Any binder for this site on the universal stress protein from Natronomonas faces a mixed surface. Charged side chains, mostly acidic, lie among loops rich in proline, glycine and threonine. The problem is to cover those loops without stranding polar groups away from water.

Target sequence: MHVLVPIDGSDASMRALDEAFESEPMHVTALTVIDPTDPSYVAPEELPADAPATYPGASDAWWEAARDQAKQVCTEARERDPGVPLETEIEEGDPADIILSYVDEADVDAVVLGSHGHGGYTDATLGTVADEVSRKADTTVTLVR

Starting design, a 91-residue minibinder: SYERYAFVAYTAYRKVMAHQYILLDLEDLLSEEDINYYLAMVKNYIEIFKYYAAKVKSKEAEEAYKEMIDFVKENKGSEELKEILLSYLLN

All structures here were modelled, and every effect on binding was predicted from those models rather than measured. Swaps always name binder residues, and the partners they touch belong to the target.

## Trial 1: positions 8, 9 and 11

Val8Ile, Ala9Val and Thr11Val changed the binder's first helix. Val8 had rested on the target's Gly57 and Thr11 on Pro36, Thr37 and Asp94, while Ala9 had no steady partner.

Predicted binding was stronger, and all three swaps were kept. Ile8 additionally reached Ala58, Val11 added Gly93, and Val9 stayed uninvolved. Extra nonpolar surface probably suited these loops.

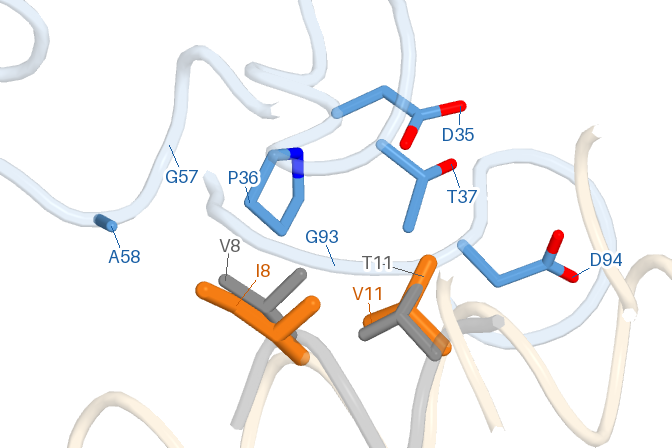
Thr11Val and Val8Ile near Pro36, Thr37, Ala58 and Gly93, with old side chains gray, new ones orange and target residues blue. Dashes in these pictures mark polar contacts in a single prediction; some don't hold up in repeat predictions, and the text doesn't count them.

## Trial 2: positions 21, 26 and 48

Next came Tyr21Leu, Leu26Phe and Ile48Val. Tyr21 had leaned on the target's Arg135, Leu26 had grazed Asp131, and Ile48 had met Tyr55.

The variant was predicted to bind more weakly and was dropped. Leu21 and Phe26 only brushed Asp131 and Arg135, and Val48 skimmed Thr54. Shortening two contacting side chains may have loosened the fit.

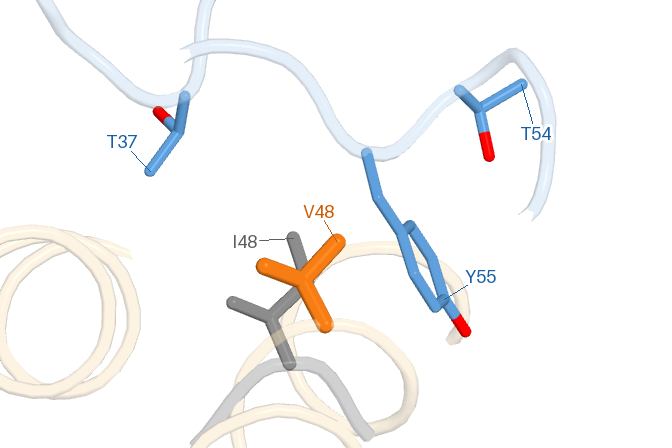
Ile48Val beside the target's Thr37, Thr54 and Tyr55.

## Trial 3: positions 5, 8 and 15

Tyr5Phe, Ile8Val and Lys15Leu altered a faint contact with Ala58, packing against Gly57 and Ala58, and salt bridges to Asp35 and Asp94, respectively.

Predicted binding was far weaker, with no reliable placement on the target. Leucine cannot pair with carboxylates, making Lys15Leu a plausible, unproven culprit.

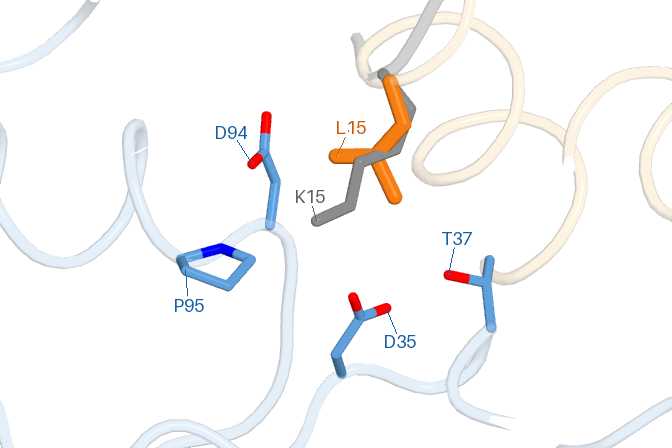
Lys15Leu near the target's Asp35 and Asp94.

## Trial 4: positions 41 and 48

Met41Gln and Ile48Leu changed the second helix. Met41 had lacked a steady partner, whereas Ile48 lay against the target's Tyr55.

The pair was predicted to boost binding and joined the best design so far. Gln41 also made no lasting contact, but Leu48 settled against Thr37 and Pro56. Leucine branches farther from the backbone than isoleucine, which may have helped it span both.

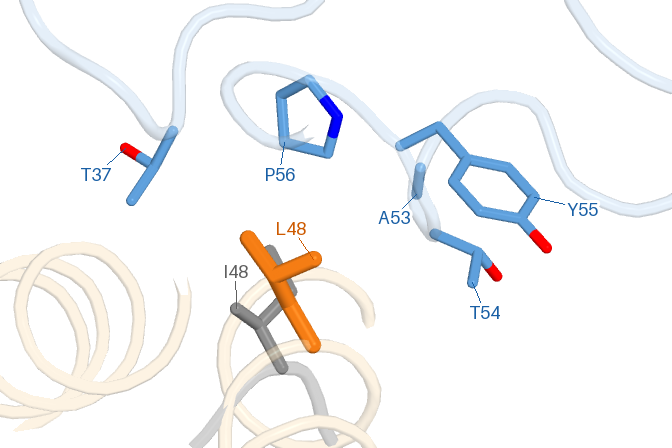
Ile48Leu among the target's Thr37, Tyr55 and Pro56.

## Trial 5: positions 8 and 14

Ile8Leu was paired with Arg14Lys. Ile8 had touched the target's Ala58, and Arg14 had lain along Asp97 while forming salt bridges with Asp94 and Glu132.

This was expected to be a much weaker binder. Leu8 moved to Pro36 and Gly57, Lys14 bridged Asp97 and Glu132, and the binder's Arg4 and Phe7 both lost Trp63. Keeping charge and greasiness apparently could not substitute for shape.

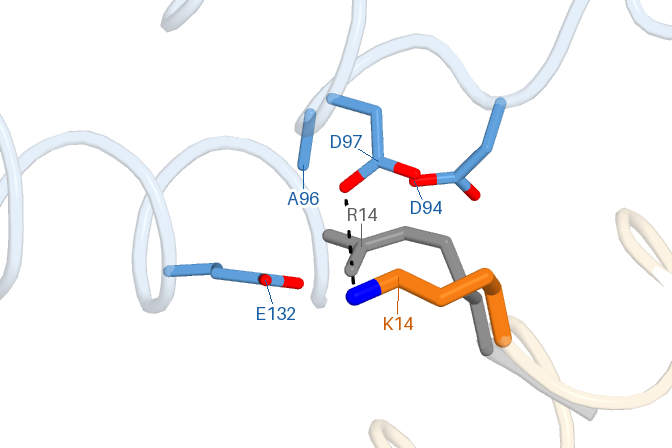
Arg14Lys beside the target's Asp94, Asp97 and Glu132.

## Trial 6: positions 8 and 48

Ile8Val and Leu48Ile restored two starting residues. Ile8 had contacted the target's Ala58, and Leu48 both Thr37 and Pro56.

The reversal was predicted to diminish binding. Val8 touched Gly57 instead, and Ile48 held only Pro56, suggesting that reach mattered at one or both positions.

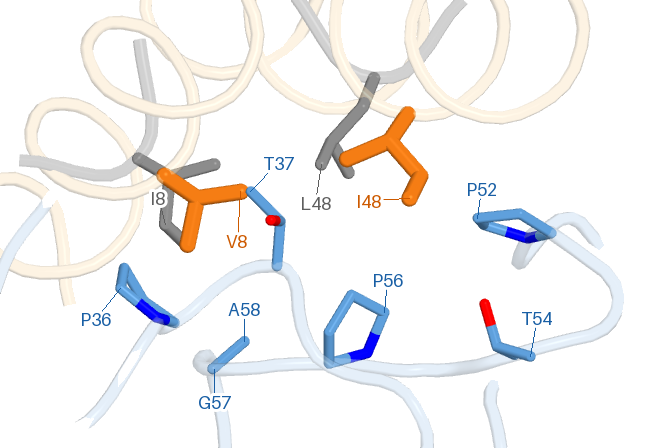
Leu48Ile and Ile8Val near the target's Thr37, Pro56, Gly57 and Ala58.

## Trial 7: positions 4 and 45

Arg4Tyr replaced a residue that lay against Ala58 and Trp63 and formed a salt bridge with Asp60. Tyr45Met replaced a ring touching Thr37.

Predicted binding was weaker. Tyr4 kept its neighbors, added Ser59 and hydrogen-bonded to Asp60, while Met45 still met Thr37. The binder's Lys15 lost its bridge to Asp94, so broader contact perhaps failed to repay lost charge pairing.

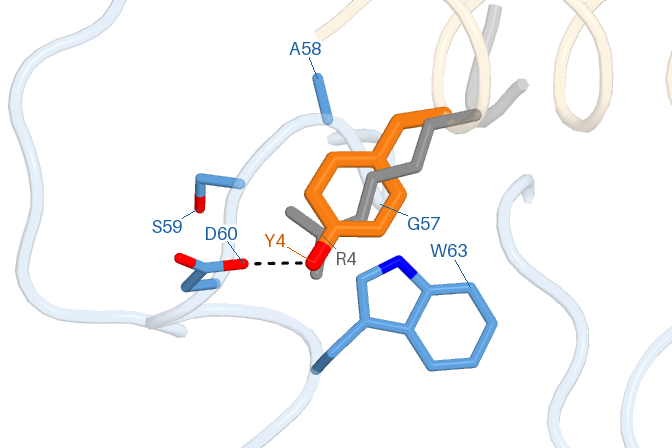
Arg4Tyr beside the target's Ala58, Ser59, Asp60 and Trp63.

## Trial 8: positions 8, 48 and 52

Ile8Ser, Leu48Glu and Tyr52Trp came together. Ile8 and Tyr52 had shared the target's Ala58, and Leu48 had covered Thr37 and Pro56.

They were expected to hurt binding badly, and no dependable complex emerged. Polar groups probably suited these packing sites poorly, though tryptophan's bulk could also have contributed.

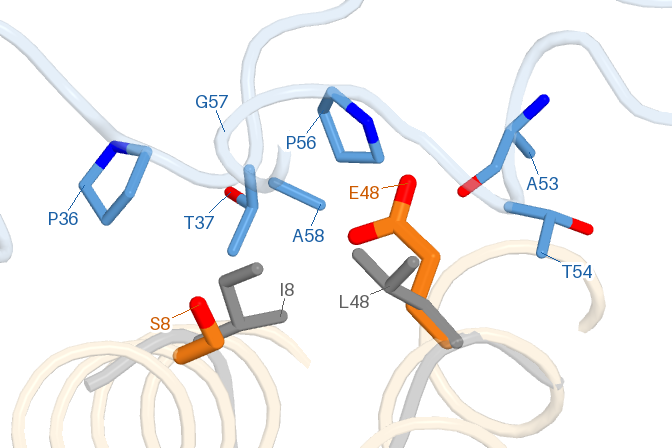
Leu48Glu and Ile8Ser laid onto the earlier design's pose, near Thr37, Pro56 and Ala58.

## Trial 9: positions 4 and 48

Arg4Asn changed the partner of the target's Asp60, Ala58 and Trp63, and Leu48Asp changed that of Thr37 and Pro56.

The design was predicted to bind far more weakly, and its position was uncertain. Removing a positive charge and adding a negative one likely disagreed with this acidic surface.

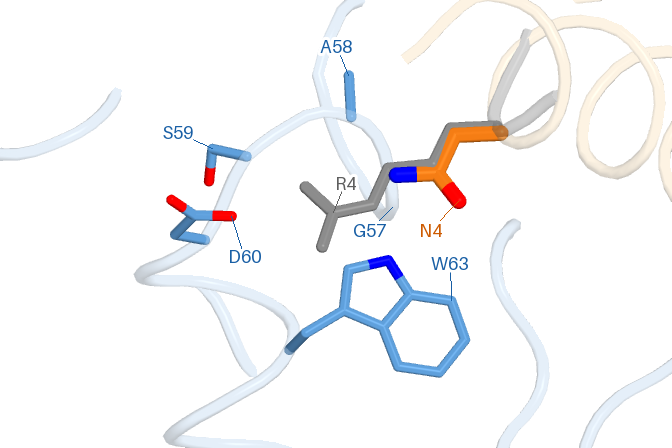
Arg4Asn laid onto the earlier design's pose, near Asp60 and Trp63.

## Trial 10: positions 19 and 34

Before His19Asn and Asp34Glu, the histidine had rested on the target's Thr128 and the aspartate had hydrogen-bonded to Thr122.

The variant was predicted to bind more tightly and became the best design so far. Yet Asn19 only grazed Thr128, and Glu34 merely brushed Ala124 and Thr125. The binder's Tyr52 gained Tyr55, but the contacts offer no clear explanation.

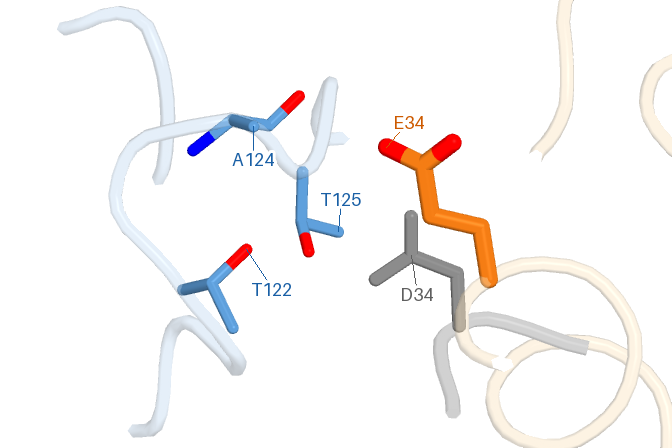
Asp34Glu near the target's Thr122, Ala124 and Thr125.

## Trial 11: positions 4, 33 and 45

Arg4Lys, Glu33Lys and Tyr45Phe followed. Arg4 had engaged the target's Ala58, Asp60 and Trp63, Glu33 had skimmed Tyr121 and Thr122, and Tyr45 had grazed Thr37.

Predicted binding was much weaker. Lys4 retained all of arginine's partners, Lys33 had none, and Phe45 pressed against Thr37. These modest changes leave the large drop unexplained.

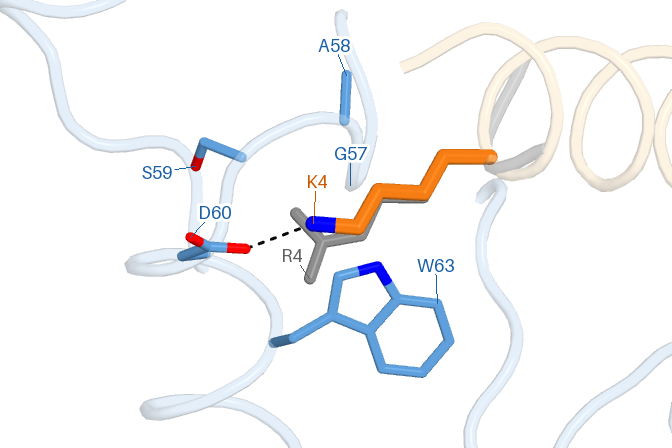
Arg4Lys beside the target's Ala58, Asp60 and Trp63.

## Trial 12: positions 33 and 48

Glu33Ser altered light contacts with the target's Tyr121 and Thr122, while Leu48Asn altered the packing against Thr37 and Pro56.

The pair was expected to hurt binding. Ser33 had no stable partner. Asn48 touched Pro52 and Pro56 and hydrogen-bonded to Thr54 but left Thr37, possibly a poor trade for leucine's nonpolar fit.

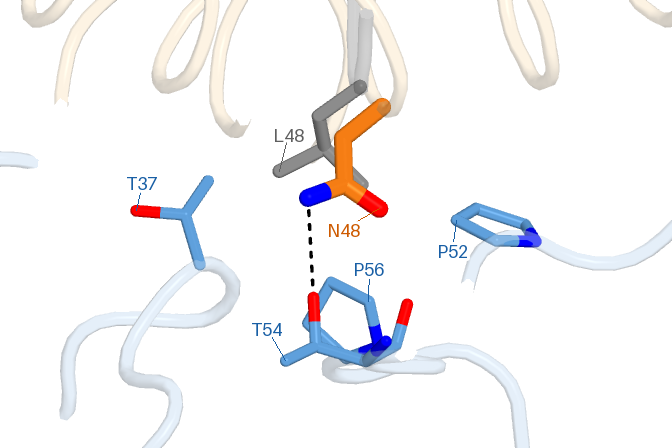
Leu48Asn among the target's Thr37, Pro52, Thr54 and Pro56.

## Trial 13: positions 12 and 48

Ala12Phe enlarged a residue that had just reached the target's Thr37, and Leu48Val shrank one spanning Thr37 and Pro56.

This was predicted to diminish binding sharply. Phe12 met Thr37 and Tyr55, Val48 shifted to Pro52 and Tyr55, and the binder's Val11 lost Thr37. The ring may have displaced useful packing that the shorter Val48 could not restore.

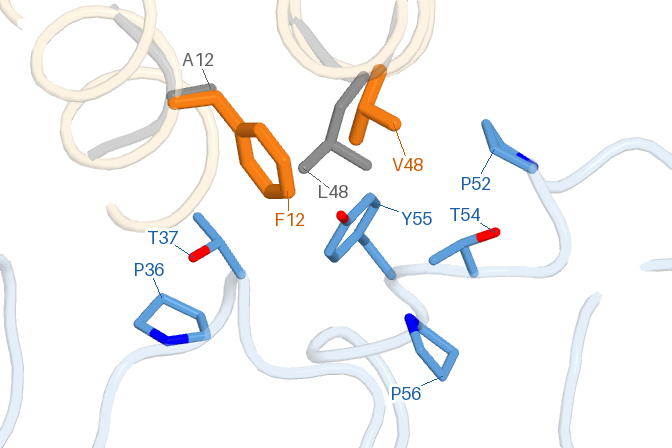
Leu48Val and Ala12Phe near the target's Thr37, Pro52, Tyr55 and Pro56.

## Trial 14: positions 11 and 48

Val11Thr and Leu48Ile brought back starting residues. Val11 had nestled among the target's Pro36, Thr37, Gly93 and Asp94, and Leu48 against Thr37 and Pro56.

The result was expected to be a far weaker binder. Thr11 lost Gly93, and Ile48 made only glancing contacts. Threonine is about valine's size, so its hydroxyl may have been costly to bury.

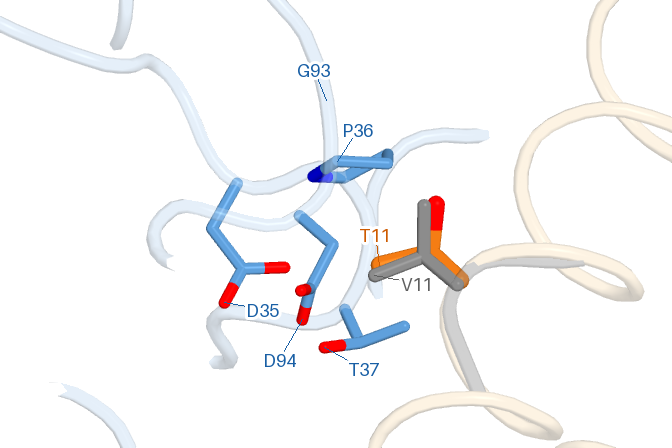
Val11Thr among the target's Pro36, Thr37, Gly93 and Asp94.

## Trial 15: positions 21 and 52

Tyr21His and Tyr52Phe changed two rings, the first lying against the target's Arg135 and the second against Tyr55 and Ala58.

Predicted binding was about the same, and neither swap was kept. His21 stayed on Arg135 and hydrogen-bonded to it, while Phe52 added Pro56. Other flat rings seemed able to do these jobs.

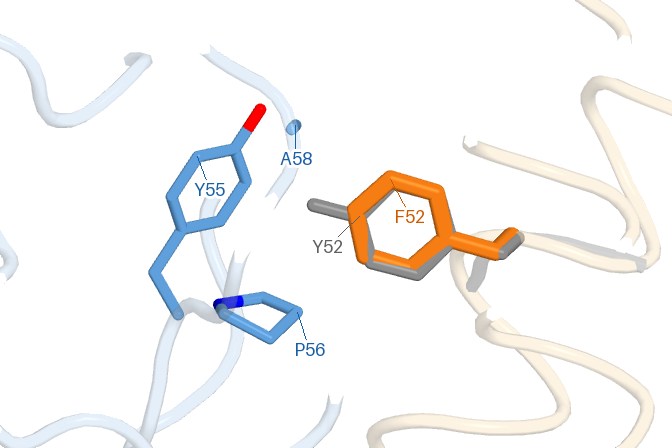
Tyr52Phe beside the target's Tyr55, Pro56 and Ala58.

## Trial 16: positions 33 and 52

Glu33Pro accompanied another Tyr52Phe. Glu33 had brushed the target's Tyr121 and Thr122, and Tyr52 had covered Tyr55 and Ala58.

Predicted binding hardly changed, so the best design so far stood. Pro33 made no steady contact, and Phe52 again added Pro56, suggesting that the tyrosine hydroxyl was dispensable.

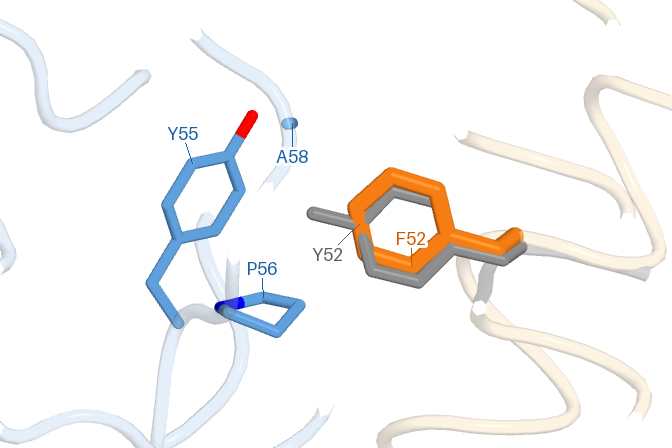
Tyr52Phe near the target's Tyr55, Pro56 and Ala58.

## Trial 17: positions 11 and 37

Val11Glu changed the residue against the target's Pro36, Thr37, Gly93 and Asp94, and Tyr37Leu removed a ring touching Tyr121.

The variant was predicted to bind much more weakly, with no trustworthy arrangement of the two chains. A carboxylate next to Asp35 and Asp94 would probably be repelled, although the lost ring could also matter.

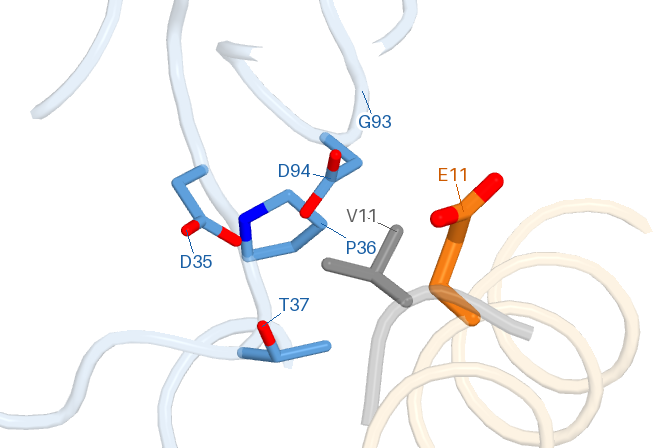
Val11Glu near the target's Asp35, Pro36 and Asp94.

## Trial 18: positions 7 and 38

Phe7Tyr came with Tyr38Lys. Phe7 had sat among the target's Pro36, Trp63, Glu92 and Gly93, and Tyr38 had hydrogen-bonded to the Leu126 backbone.

Predicted binding was far weaker. Lys38 preserved that bond. Tyr7 hydrogen-bonded to the backbone of Glu92 and Gly93 but lost Trp63, and the binder's Val11 lost Gly93. The added hydroxyl may have pulled the ring out of place.

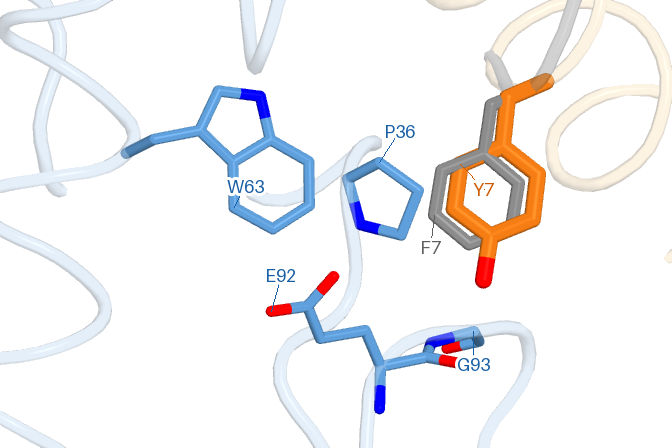
Phe7Tyr among the target's Pro36, Trp63, Glu92 and Gly93.

## What the target wants

The overall best came from trial 10 and carried Val8Ile, Ala9Val, Thr11Val, His19Asn, Asp34Glu, Met41Gln and Ile48Leu. Its predicted binding was far stronger than the starting design's, with a confidently modelled interface.

Final sequence: SYERYAFIVYVAYRKVMANQYILLDLEDLLSEEEINYYLAQVKNYIELFKYYAAKVKSKEAEEAYKEMIDFVKENKGSEELKEILLSYLLN

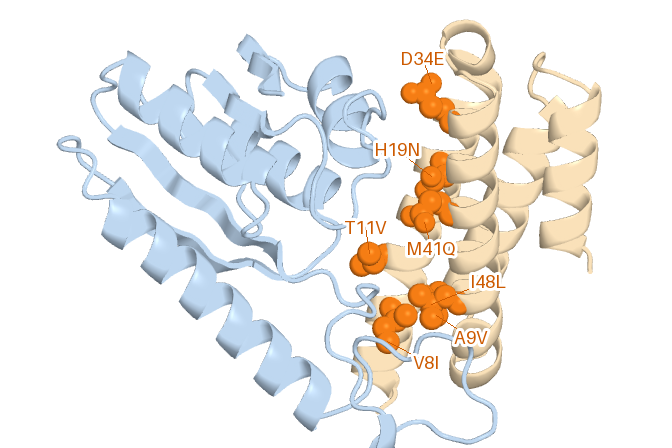
The final complex, with the target pale blue, the binder pale orange and side chains that differ from the start as orange spheres.

Swaps always came in groups, so individual roles remain inferences. The predictions favor a closely fitted nonpolar core on the binder: Phe7 against the target's Pro36 and Trp63, Ile8 over Gly57 and Ala58, Val11 between Pro36 and Gly93, and Leu48 across Thr37 and Pro56.

Around that core, they favor positive binder residues facing target acids: Arg4 with Asp60, Arg14 with Asp94 and Glu132, and Lys15 with Asp35 and Asp94. Binder rings cover the edges, with some apparent freedom at positions 21 and 52.

They disfavor polar or acidic side chains in the core, valine or isoleucine at 48, and probably bulk at 12. Even lysine for arginine deserves caution, and new hydrogen bonds did not rescue designs that gave up packing or salt bridges.